# A nanobody against a Weissella transcriptional regulator

The surface this nanobody covers is largely helical, with aromatic and aliphatic side chains set among polar and charged ones. It belongs to a transcriptional regulator from Weissella, and the sequence shown may be just one domain.

Target: MADKLDHILSDYFTGRLDANIKASELVKQFGQAINQRHLDMWLFQSHVIGSVLQLESEQHIKTFRARYGNHDSWDDVAIEASVDKRTCQRWRDSFKNKLKNVL

Starting nanobody: QVQLVESGGGLVQPRGSLRLSCAASGFISGIKVMSWYRQAPGKEREMVSTILLSTGSTNYSDSVKGRFTISRDNAKNTVYLHMNSLKPEDTAVYYCNASSGGRFPWGQGTQVTVSS

Folding the sequences together gives this model.
């Protein structure tokens, strides 16, 4: 069951979140009106996710990128990480818990 | 290329107040967001508060809402965390963090201890 945080993580790892930020900044740079409330939201989401990811191991980050960026199933993610599926899901749950209190 | 230095930590009694400072130096023109995190012994680092430097918009974790206030002084390239109504569970190392060009530099941290 995908929740709101799963969608935000997908936007982050696919690069859509960064693309939205950059597009808004470019429009603003050329003197055109932008939706500042959306830009603020995207900057906040990008900051929190990026900062918390720096506390994760490289193995955890590869797992989240495979799931949220490449849309791999948890079965395929587990094979790539050489761990069982339940372990990957526990890493996901721990990561999401760090984000839930603020996103 | 961004350096963050925290200061202002110390020992304080319950219900006391403390102000933390985070001074930014180096390539500061690219910093868009600054925040405070904290880490108690044996626990994971958690976000406390965030401020967007362009608009001044702020966010707080539920555990500190109404007690802590983040603010900025753009002339000094410094953000502050004003902590009021302190509790023993606020005891932690407090870290400053920033977003700059896809990078997320951390400070070295400052210890806050709330005695029982």
């Amino acid at each position: 069951m995908a929740d709101k945080l799963d969608h935000i993580l997908s936007d982050y790892f696919t690069g859509r979140l960064d693309a939205n930020i950059k597009a808004s900044e470019l429009v603003k740079q050329f003197g055109q009106a932008i939706n500042q409330r959306h830009l603020d939201m995207w900057l906040f989401q990008s900051h929190v996710i990026g900062s918390v990811l720096q506390l994760e191991s490289e193995q955890h980050i590869k797992t989240f990128r495979a799931r949220y960026g490449n849309h791999d199933s948890w079965d395929d993610v587990a094979i790539e990480a050489s761990v069982d599926k339940r372990t990957c899901q526990r890493w996901r749950d721990s990561f999401k818990n760090k984000l839930k209190n603020v996103l | 290329q961004v350096q963050l230095v925290e200061s202002g930590g110390g020992l304080v009694q319950p219900r006391g107040s403390l102000r933390l400072s985070c001074a930014a130096s180096g390539f500061i023109s690219g910093i868009k967001v600054m925040s405070w995190y904290r880490q108690a012994p044996g626990k994971e680092r958690e976000m406390v508060s965030t401020i967007l430097l362009s608009t001044g918009s702020t966010n707080y974790s539920d555990s500190v809402k109404g007690r802590f206030t983040i603010s900025r002084d753009n002339a000094k390239n410094t953000v502050y965390l004003h902590m009021n109504s302190l509790k023993p569970e606020d005891t932690a190392v407090y870290y400053c963090n920033a977003s700059s060009g896809g990078r997320f530099p951390w400070g070295q941290g400052t210890q806050v201890t709330v005695s029982s």

All structures and binding outcomes here are computational predictions, and none comes from an assay. Residues are numbered sequentially along each chain, not by an antibody scheme. Edits are always in the binder, and each mutant is compared with the parent sequence, meaning the best design so far.

## CDR1 and CDR3 on the helical surface

Binder Ser35, in CDR1, packs against the target's His47 and hydrogen-bonds to it. S35D: keep or toss?

Prediction: Toss; binding worsens greatly. No reliable complex emerges. A carboxylate is probably too large, and too costly to strip of water, for this close contact.

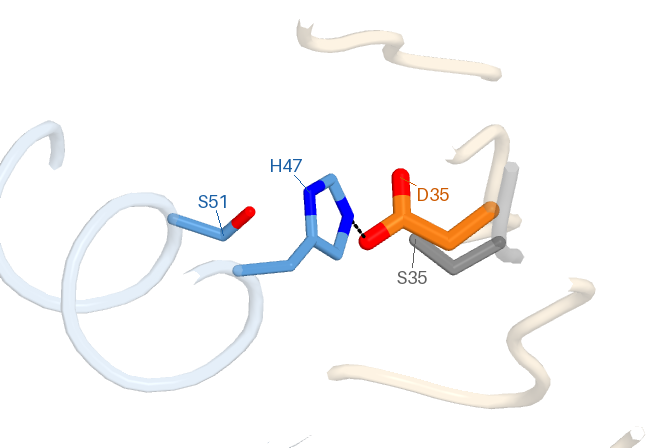
S35D near target His47 and Ser51, with the old side chain gray, the new one orange and target residues blue. Dashes in these pictures mark polar contacts in a single prediction; the text follows the consensus of the predictions, so the two can differ.

Binder Lys32 forms a salt bridge with target Glu25, while Thr55 touches target Gln36 and bonds to Asp40. In CDR3, Asn97 bonds to target Ser51, and Phe104 lies on target His47, Gly50, Ser51 and Gln54. What happens to binding if we go with K32H, T55R, N97L and F104T?

Prediction: It gets much weaker. The mutant has no dependable placement. Losing the broad phenyl ring may hurt, but the four edits cannot be separated.

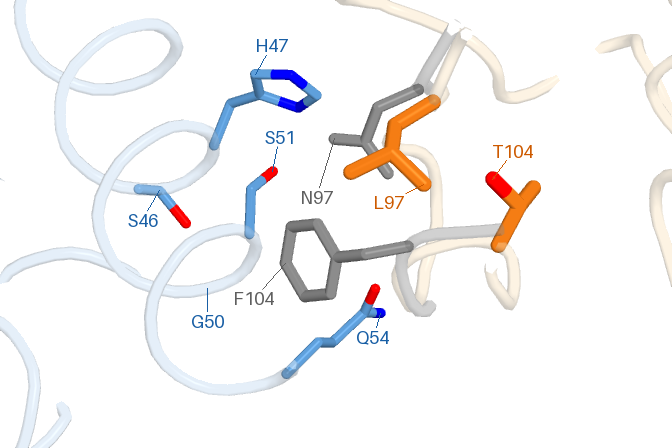
F104T and N97L beside target His47, Gly50, Ser51 and Gln54.

Binder Lys32 still pairs with target Glu25. Is there any binding penalty from K32T?

Prediction: None; it's a bonus, and K32T is carried forward. Thr32 only grazes target Leu43, which binder Leu52 now packs against. The salt bridge goes, as does binder Thr55's bond to target Asp40. The bridge is evidently dispensable, and the shorter side chain may let the loops settle closer to Leu43.

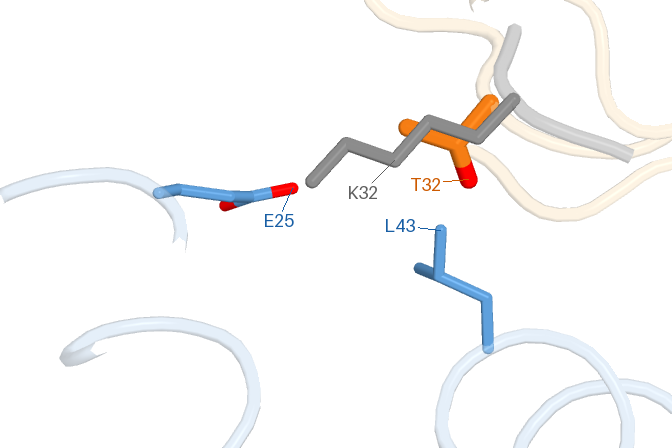
K32T with target Glu25 and Leu43.

## CDR2 and the target's Gln36 to His47 stretch

Binder Thr55 now rests only on target Gln36. Where does the T55S mutant land relative to the parent sequence?

Prediction: Above it, so it becomes the new parent. Ser55 keeps the Gln36 contact and restores the hydrogen bond to target Asp40. Without the methyl group, the hydroxyl may turn more freely toward the carboxylate.

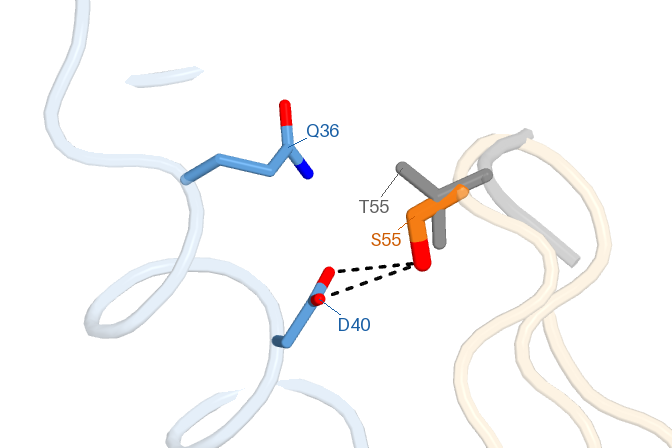
T55S with target Gln36 and Asp40.

Binder Thr50 packs against target Phe44. Does the T50V mutant gain or lose affinity?

Prediction: It gains affinity, and the edit stays. Val50 touches both Phe44 and His47 on the target, and nearby packing rearranges. Valine has threonine's shape with a methyl in place of the hydroxyl, which likely suits these rings better.

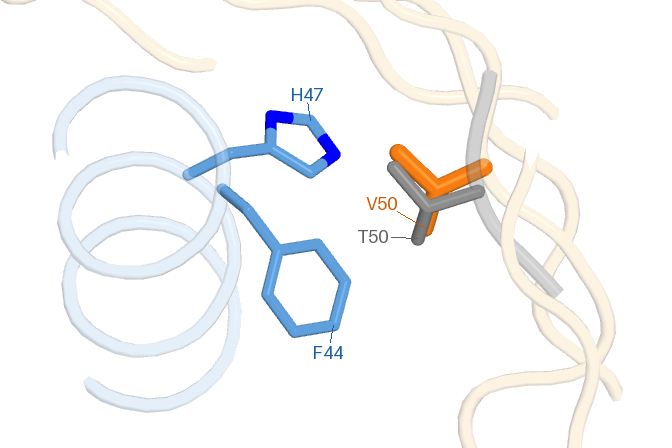
T50V with target Phe44 and His47.

Binder Ser54 brushes target Lys28 and Gln36, Ser57 brushes target Asp40, and Thr58 has no lasting contact. Binder Phe104 covers target His47, Gly50, Ser51 and Gln54. Would you expect S54K, S57A, T58A and F104Y to help this binder engage the target?

Prediction: Yes, they should help, and all four join the parent sequence. Ala57 packs on target Phe44, Ala58 grazes it, and Tyr104 keeps the old ring's contacts. The binder's framework Tyr37 gains hydrogen bonds to target Ser51 and the Val52 backbone. These gains may outweigh placing Lys54 near the like-charged target Lys28 and losing binder Ser55's bond to Asp40, though no one edit can be credited.

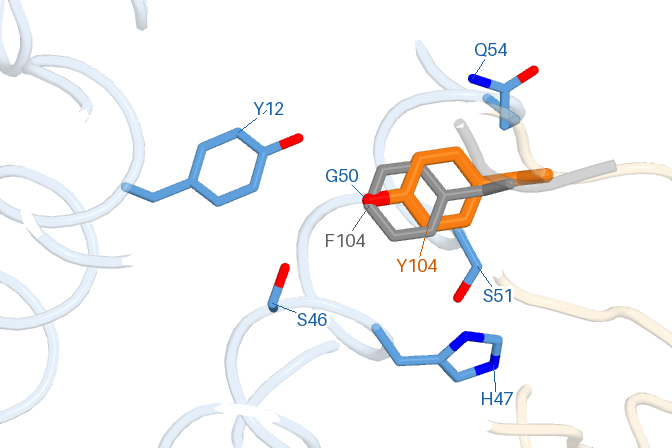
F104Y among target Tyr12, His47, Gly50, Ser51 and Gln54.

## The loops around target His47 and Ser51

Binder Ser99, in CDR3, packs on target His47 and hydrogen-bonds to it. Should we keep or toss S99L?

Prediction: Toss; binding is far worse. Leu99 still touches His47 but cannot bond to it, and binder Val33, Ser35 and Trp106 each lose a packing contact. The larger side chain probably disturbs a close fit as well as removing a polar partner.

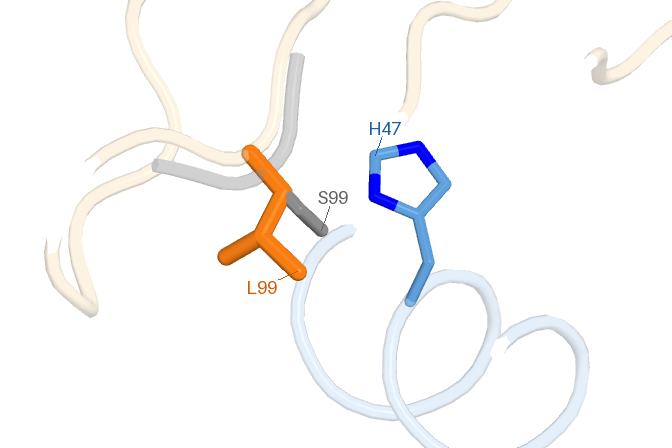
S99L beside target His47.

Binder Ser55 now barely reaches target Asp40, Ala98 skims target His47, and Ser99 bonds to that histidine. What happens to binding with S55H, A98N and S99L together?

Prediction: It weakens sharply. His55 bonds to Asp40, but Asn98 finds no steady partner and Leu99 shifts onto target Ser51. Binder Ser35 again loses its packing on His47. S99L is harmful alone, so it may account for much of this.

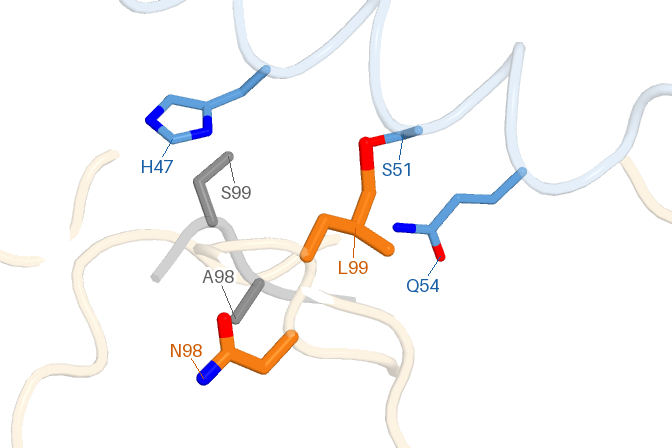
S99L and A98N near target His47, Ser51 and Gln54.

Binder Asn97 currently makes only glancing contact with target His47 and Ser51. Does N97L carry a binding penalty?

Prediction: Yes, a penalty, so the parent stands. Leu97 packs on Ser51, and the backbone of binder Tyr104 bonds to target Gln54. These added contacts do not explain the loss; perhaps a polar amide simply suits Ser51's hydroxyl better.

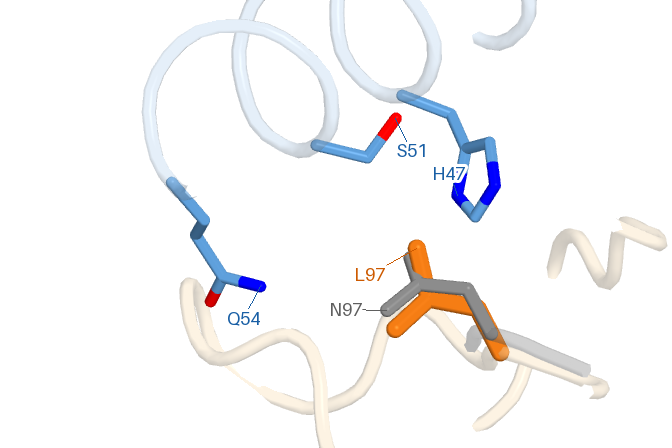
N97L with target His47, Ser51 and Gln54.

In CDR1, Val33 packs on target Leu43 and His47, and Met34 just brushes His47. Arg103, in CDR3, has no stable contact. Where does a mutant with V33A, M34V and R103E land against the parent sequence?

Prediction: Above it, and all three are carried forward. Ala33 retains the His47 contact, Val34 stays marginal, and Glu103 has no partner. Binder Ser55 and Asn97 regain their bonds to target Asp40 and Ser51, and binder Lys54 no longer sits close to target Lys28. Smaller CDR1 side chains may improve the seating, but the individual contributions are unknown.

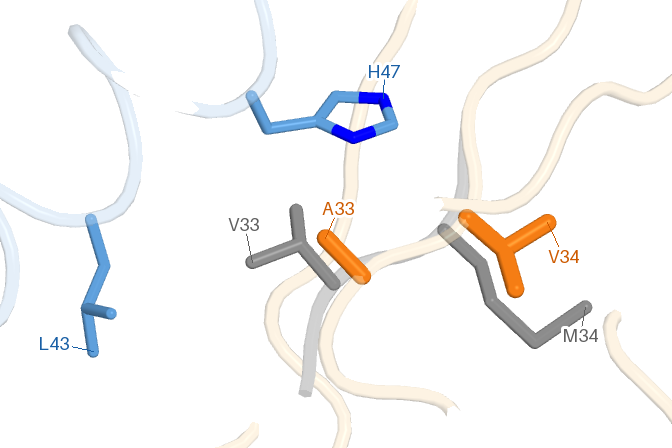
V33A and M34V near target Leu43 and His47.

## Across the target's Asp40 to Gln54 face

Binder Val34 and Ala98 lightly touch target His47. Binder Leu52 packs on target Asp40, Leu43 and Phe44, and Tyr104 on target Gly50, Ser51 and Gln54. Do V34I, L52M, A98N and Y104F gain or lose affinity as a set?

Prediction: They lose a great deal. No convincing pose is found, leaving the cause unclear. Phenylalanine served at position 104 in earlier parents, so suspicion leans toward the other edits.

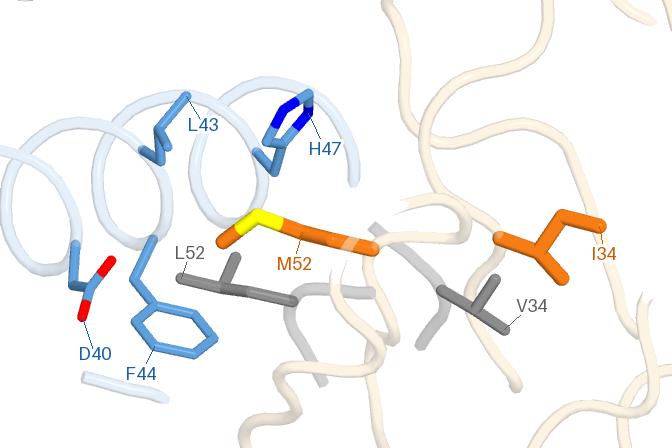
L52M and V34I with target Asp40, Leu43, Phe44 and His47.

Binder Val50 sits against target Phe44 and His47, while Ser55 bonds to target Asp40 and Asn97 to target Ser51. Would you expect V50I, S55A and N97R to help engagement?

Prediction: No, they should hinder it severely. Ile50 trades His47 for target Val48, Ala55 cannot bond to Asp40, and Arg97 reaches the Ser51 backbone. Binder Ser35 loses both its bond and its packing with His47, suggesting that added bulk displaces the binder.

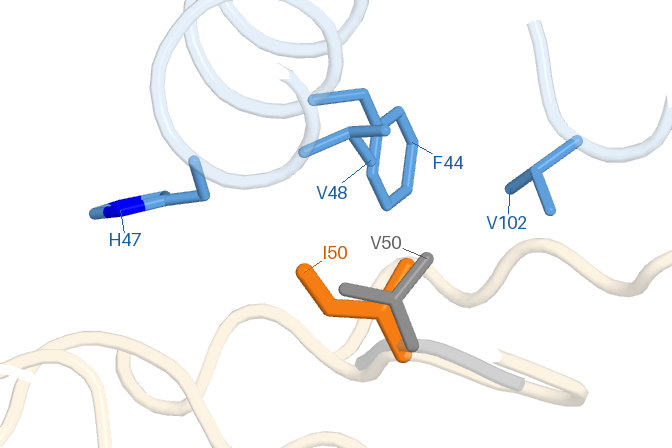
V50I among target Phe44, His47, Val48 and Val102.

Binder Val50 still meets target Phe44 and His47, Asn97 bonds to target Ser51, and Tyr104 spans target Gly50, Ser51 and Gln54. V50D, N97Y and Y104H: keep or toss?

Prediction: Toss; binding falls steeply. The mutant settles into no trustworthy pose. Burying aspartate against Phe44 is one plausible cause, and crowding from Tyr97 is another.

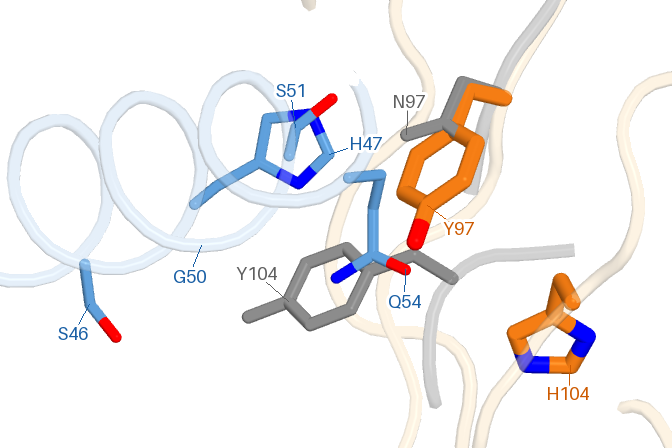
Y104H and N97Y, overlaid on the parent's pose, near target His47, Gly50, Ser51 and Gln54.

## CDR2 beside target Asp40 and Phe44

Binder Leu52 lies across target Asp40, Leu43 and Phe44. What happens to binding if we go with L52D?

Prediction: It gets far weaker. Asp52 hardly reaches Leu43 or Phe44, and binder Ser55 loses its bond to Asp40. The edit removes nonpolar packing and puts a negative charge near an acidic residue, both probably costly.

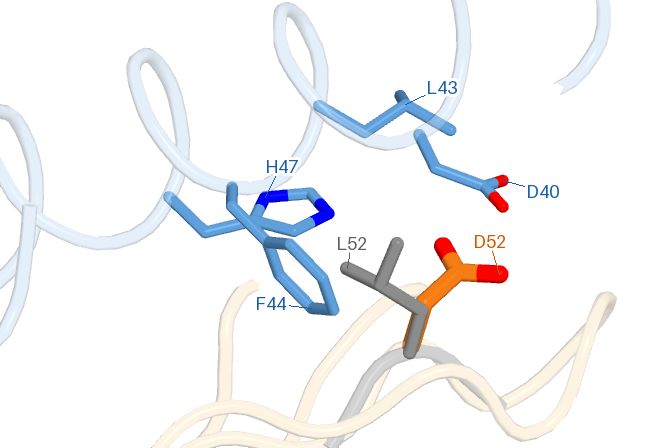
L52D with target Asp40, Leu43, Phe44 and His47.

Like Leu52, binder Asn59 packs on target Phe44. Binder Ala98 skims target His47, and Tyr104 covers target Gly50 and its neighbors. Is there any penalty from L52R, N59Q, A98V and Y104G?

Prediction: Yes, a large one. No credible complex forms. Arginine might pair with target Asp40, but it replaces a compact nonpolar side chain, and glycine removes an entire ring. Either could contribute.

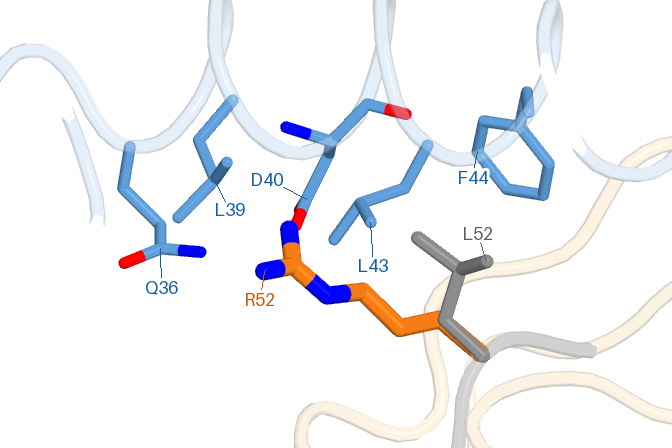
L52R, overlaid on the parent's pose, near target Asp40, Leu43 and Phe44.

Binder Asn59 rests against target Phe44. Where does the N59D mutant land relative to the parent sequence?

Prediction: Far below it. Its placement on the target becomes uncertain. Aspartate is nearly the same size as asparagine, so the likely trouble is a negative charge beside a nonpolar ring.

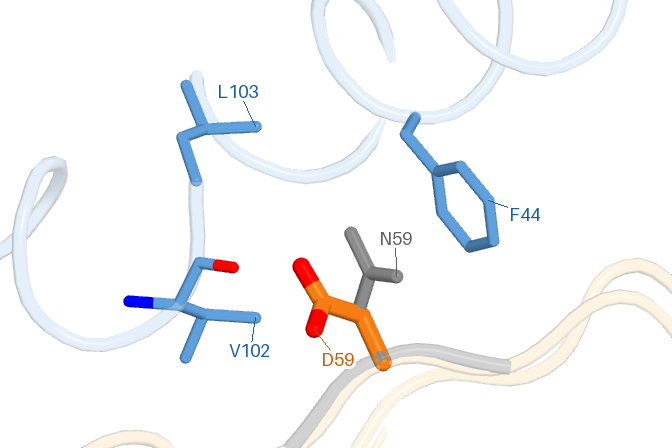
N59D, overlaid on the parent's pose, near target Phe44, Val102 and Leu103.

Binder Ser55 hydrogen-bonds to target Asp40. Does the S55N mutant gain or lose affinity?

Prediction: Neither; affinity is about unchanged, and the parent keeps serine. Asn55 also bonds to Asp40, suggesting that an amide can stand in for the hydroxyl.

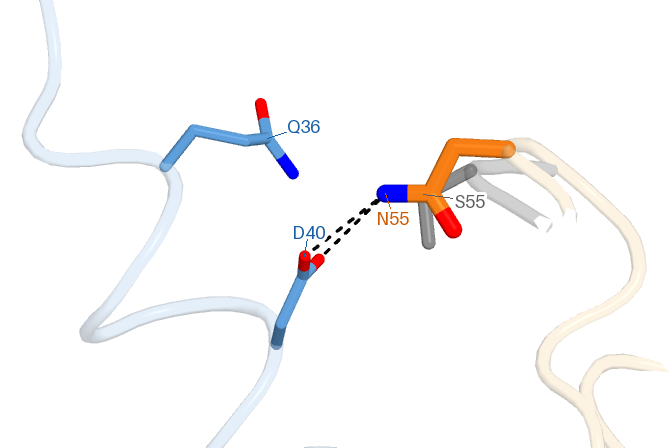
S55N with target Gln36 and Asp40.

## The whole interface

The best design carries K32T, V33A, M34V, T50V, S54K, T55S, S57A, T58A, R103E and F104Y. Its modelled interface is confident, and it is predicted to bind far better than the starting nanobody.

Final nanobody: QVQLVESGGGLVQPRGSLRLSCAASGFISGITAVSWYRQAPGKEREMVSVILLKSGAANYSDSVKGRFTISRDNAKNTVYLHMNSLKPEDTAVYYCNASSGGEYPWGQGTQVTVSS

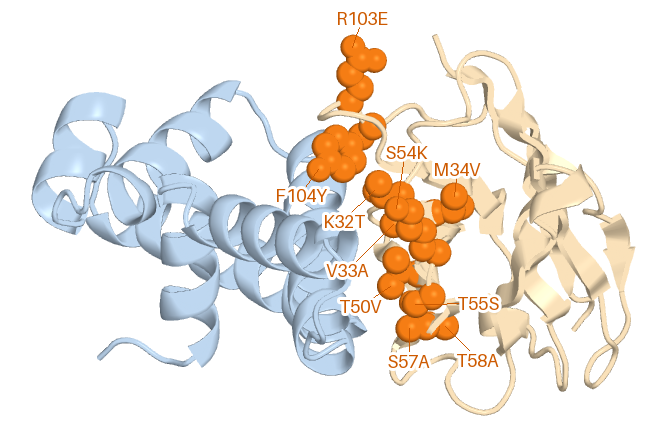
The final complex, with the target pale blue, the binder pale orange and the changed side chains as orange spheres.

Around target Leu43 and Phe44, the predictions favor compact, uncharged side chains: binder Val50, Leu52, Ala57 and Asn59. At target His47, they favor the small hydroxyls of binder Ser35 and Ser99, with Ala33 alongside. Target Asp40 accepts a hydrogen bond from serine or asparagine at binder position 55. Target Ser51 pairs with binder Asn97, and an aromatic ring at binder position 104 covers it along with Gly50 and Gln54.

The framework, never edited here, completes the modelled site. Binder Tyr37, Arg45 and Trp106 gather on target Leu55, binder Met47 packs on target Val48 and Val102, and binder Glu44 pairs with target Lys98.

The salt bridge to target Glu25 appears unnecessary. The predictions favor avoiding aspartate at binder positions 35, 52 and 59 and leucine at 97 and 99, and keeping the side chains that face target His47 small.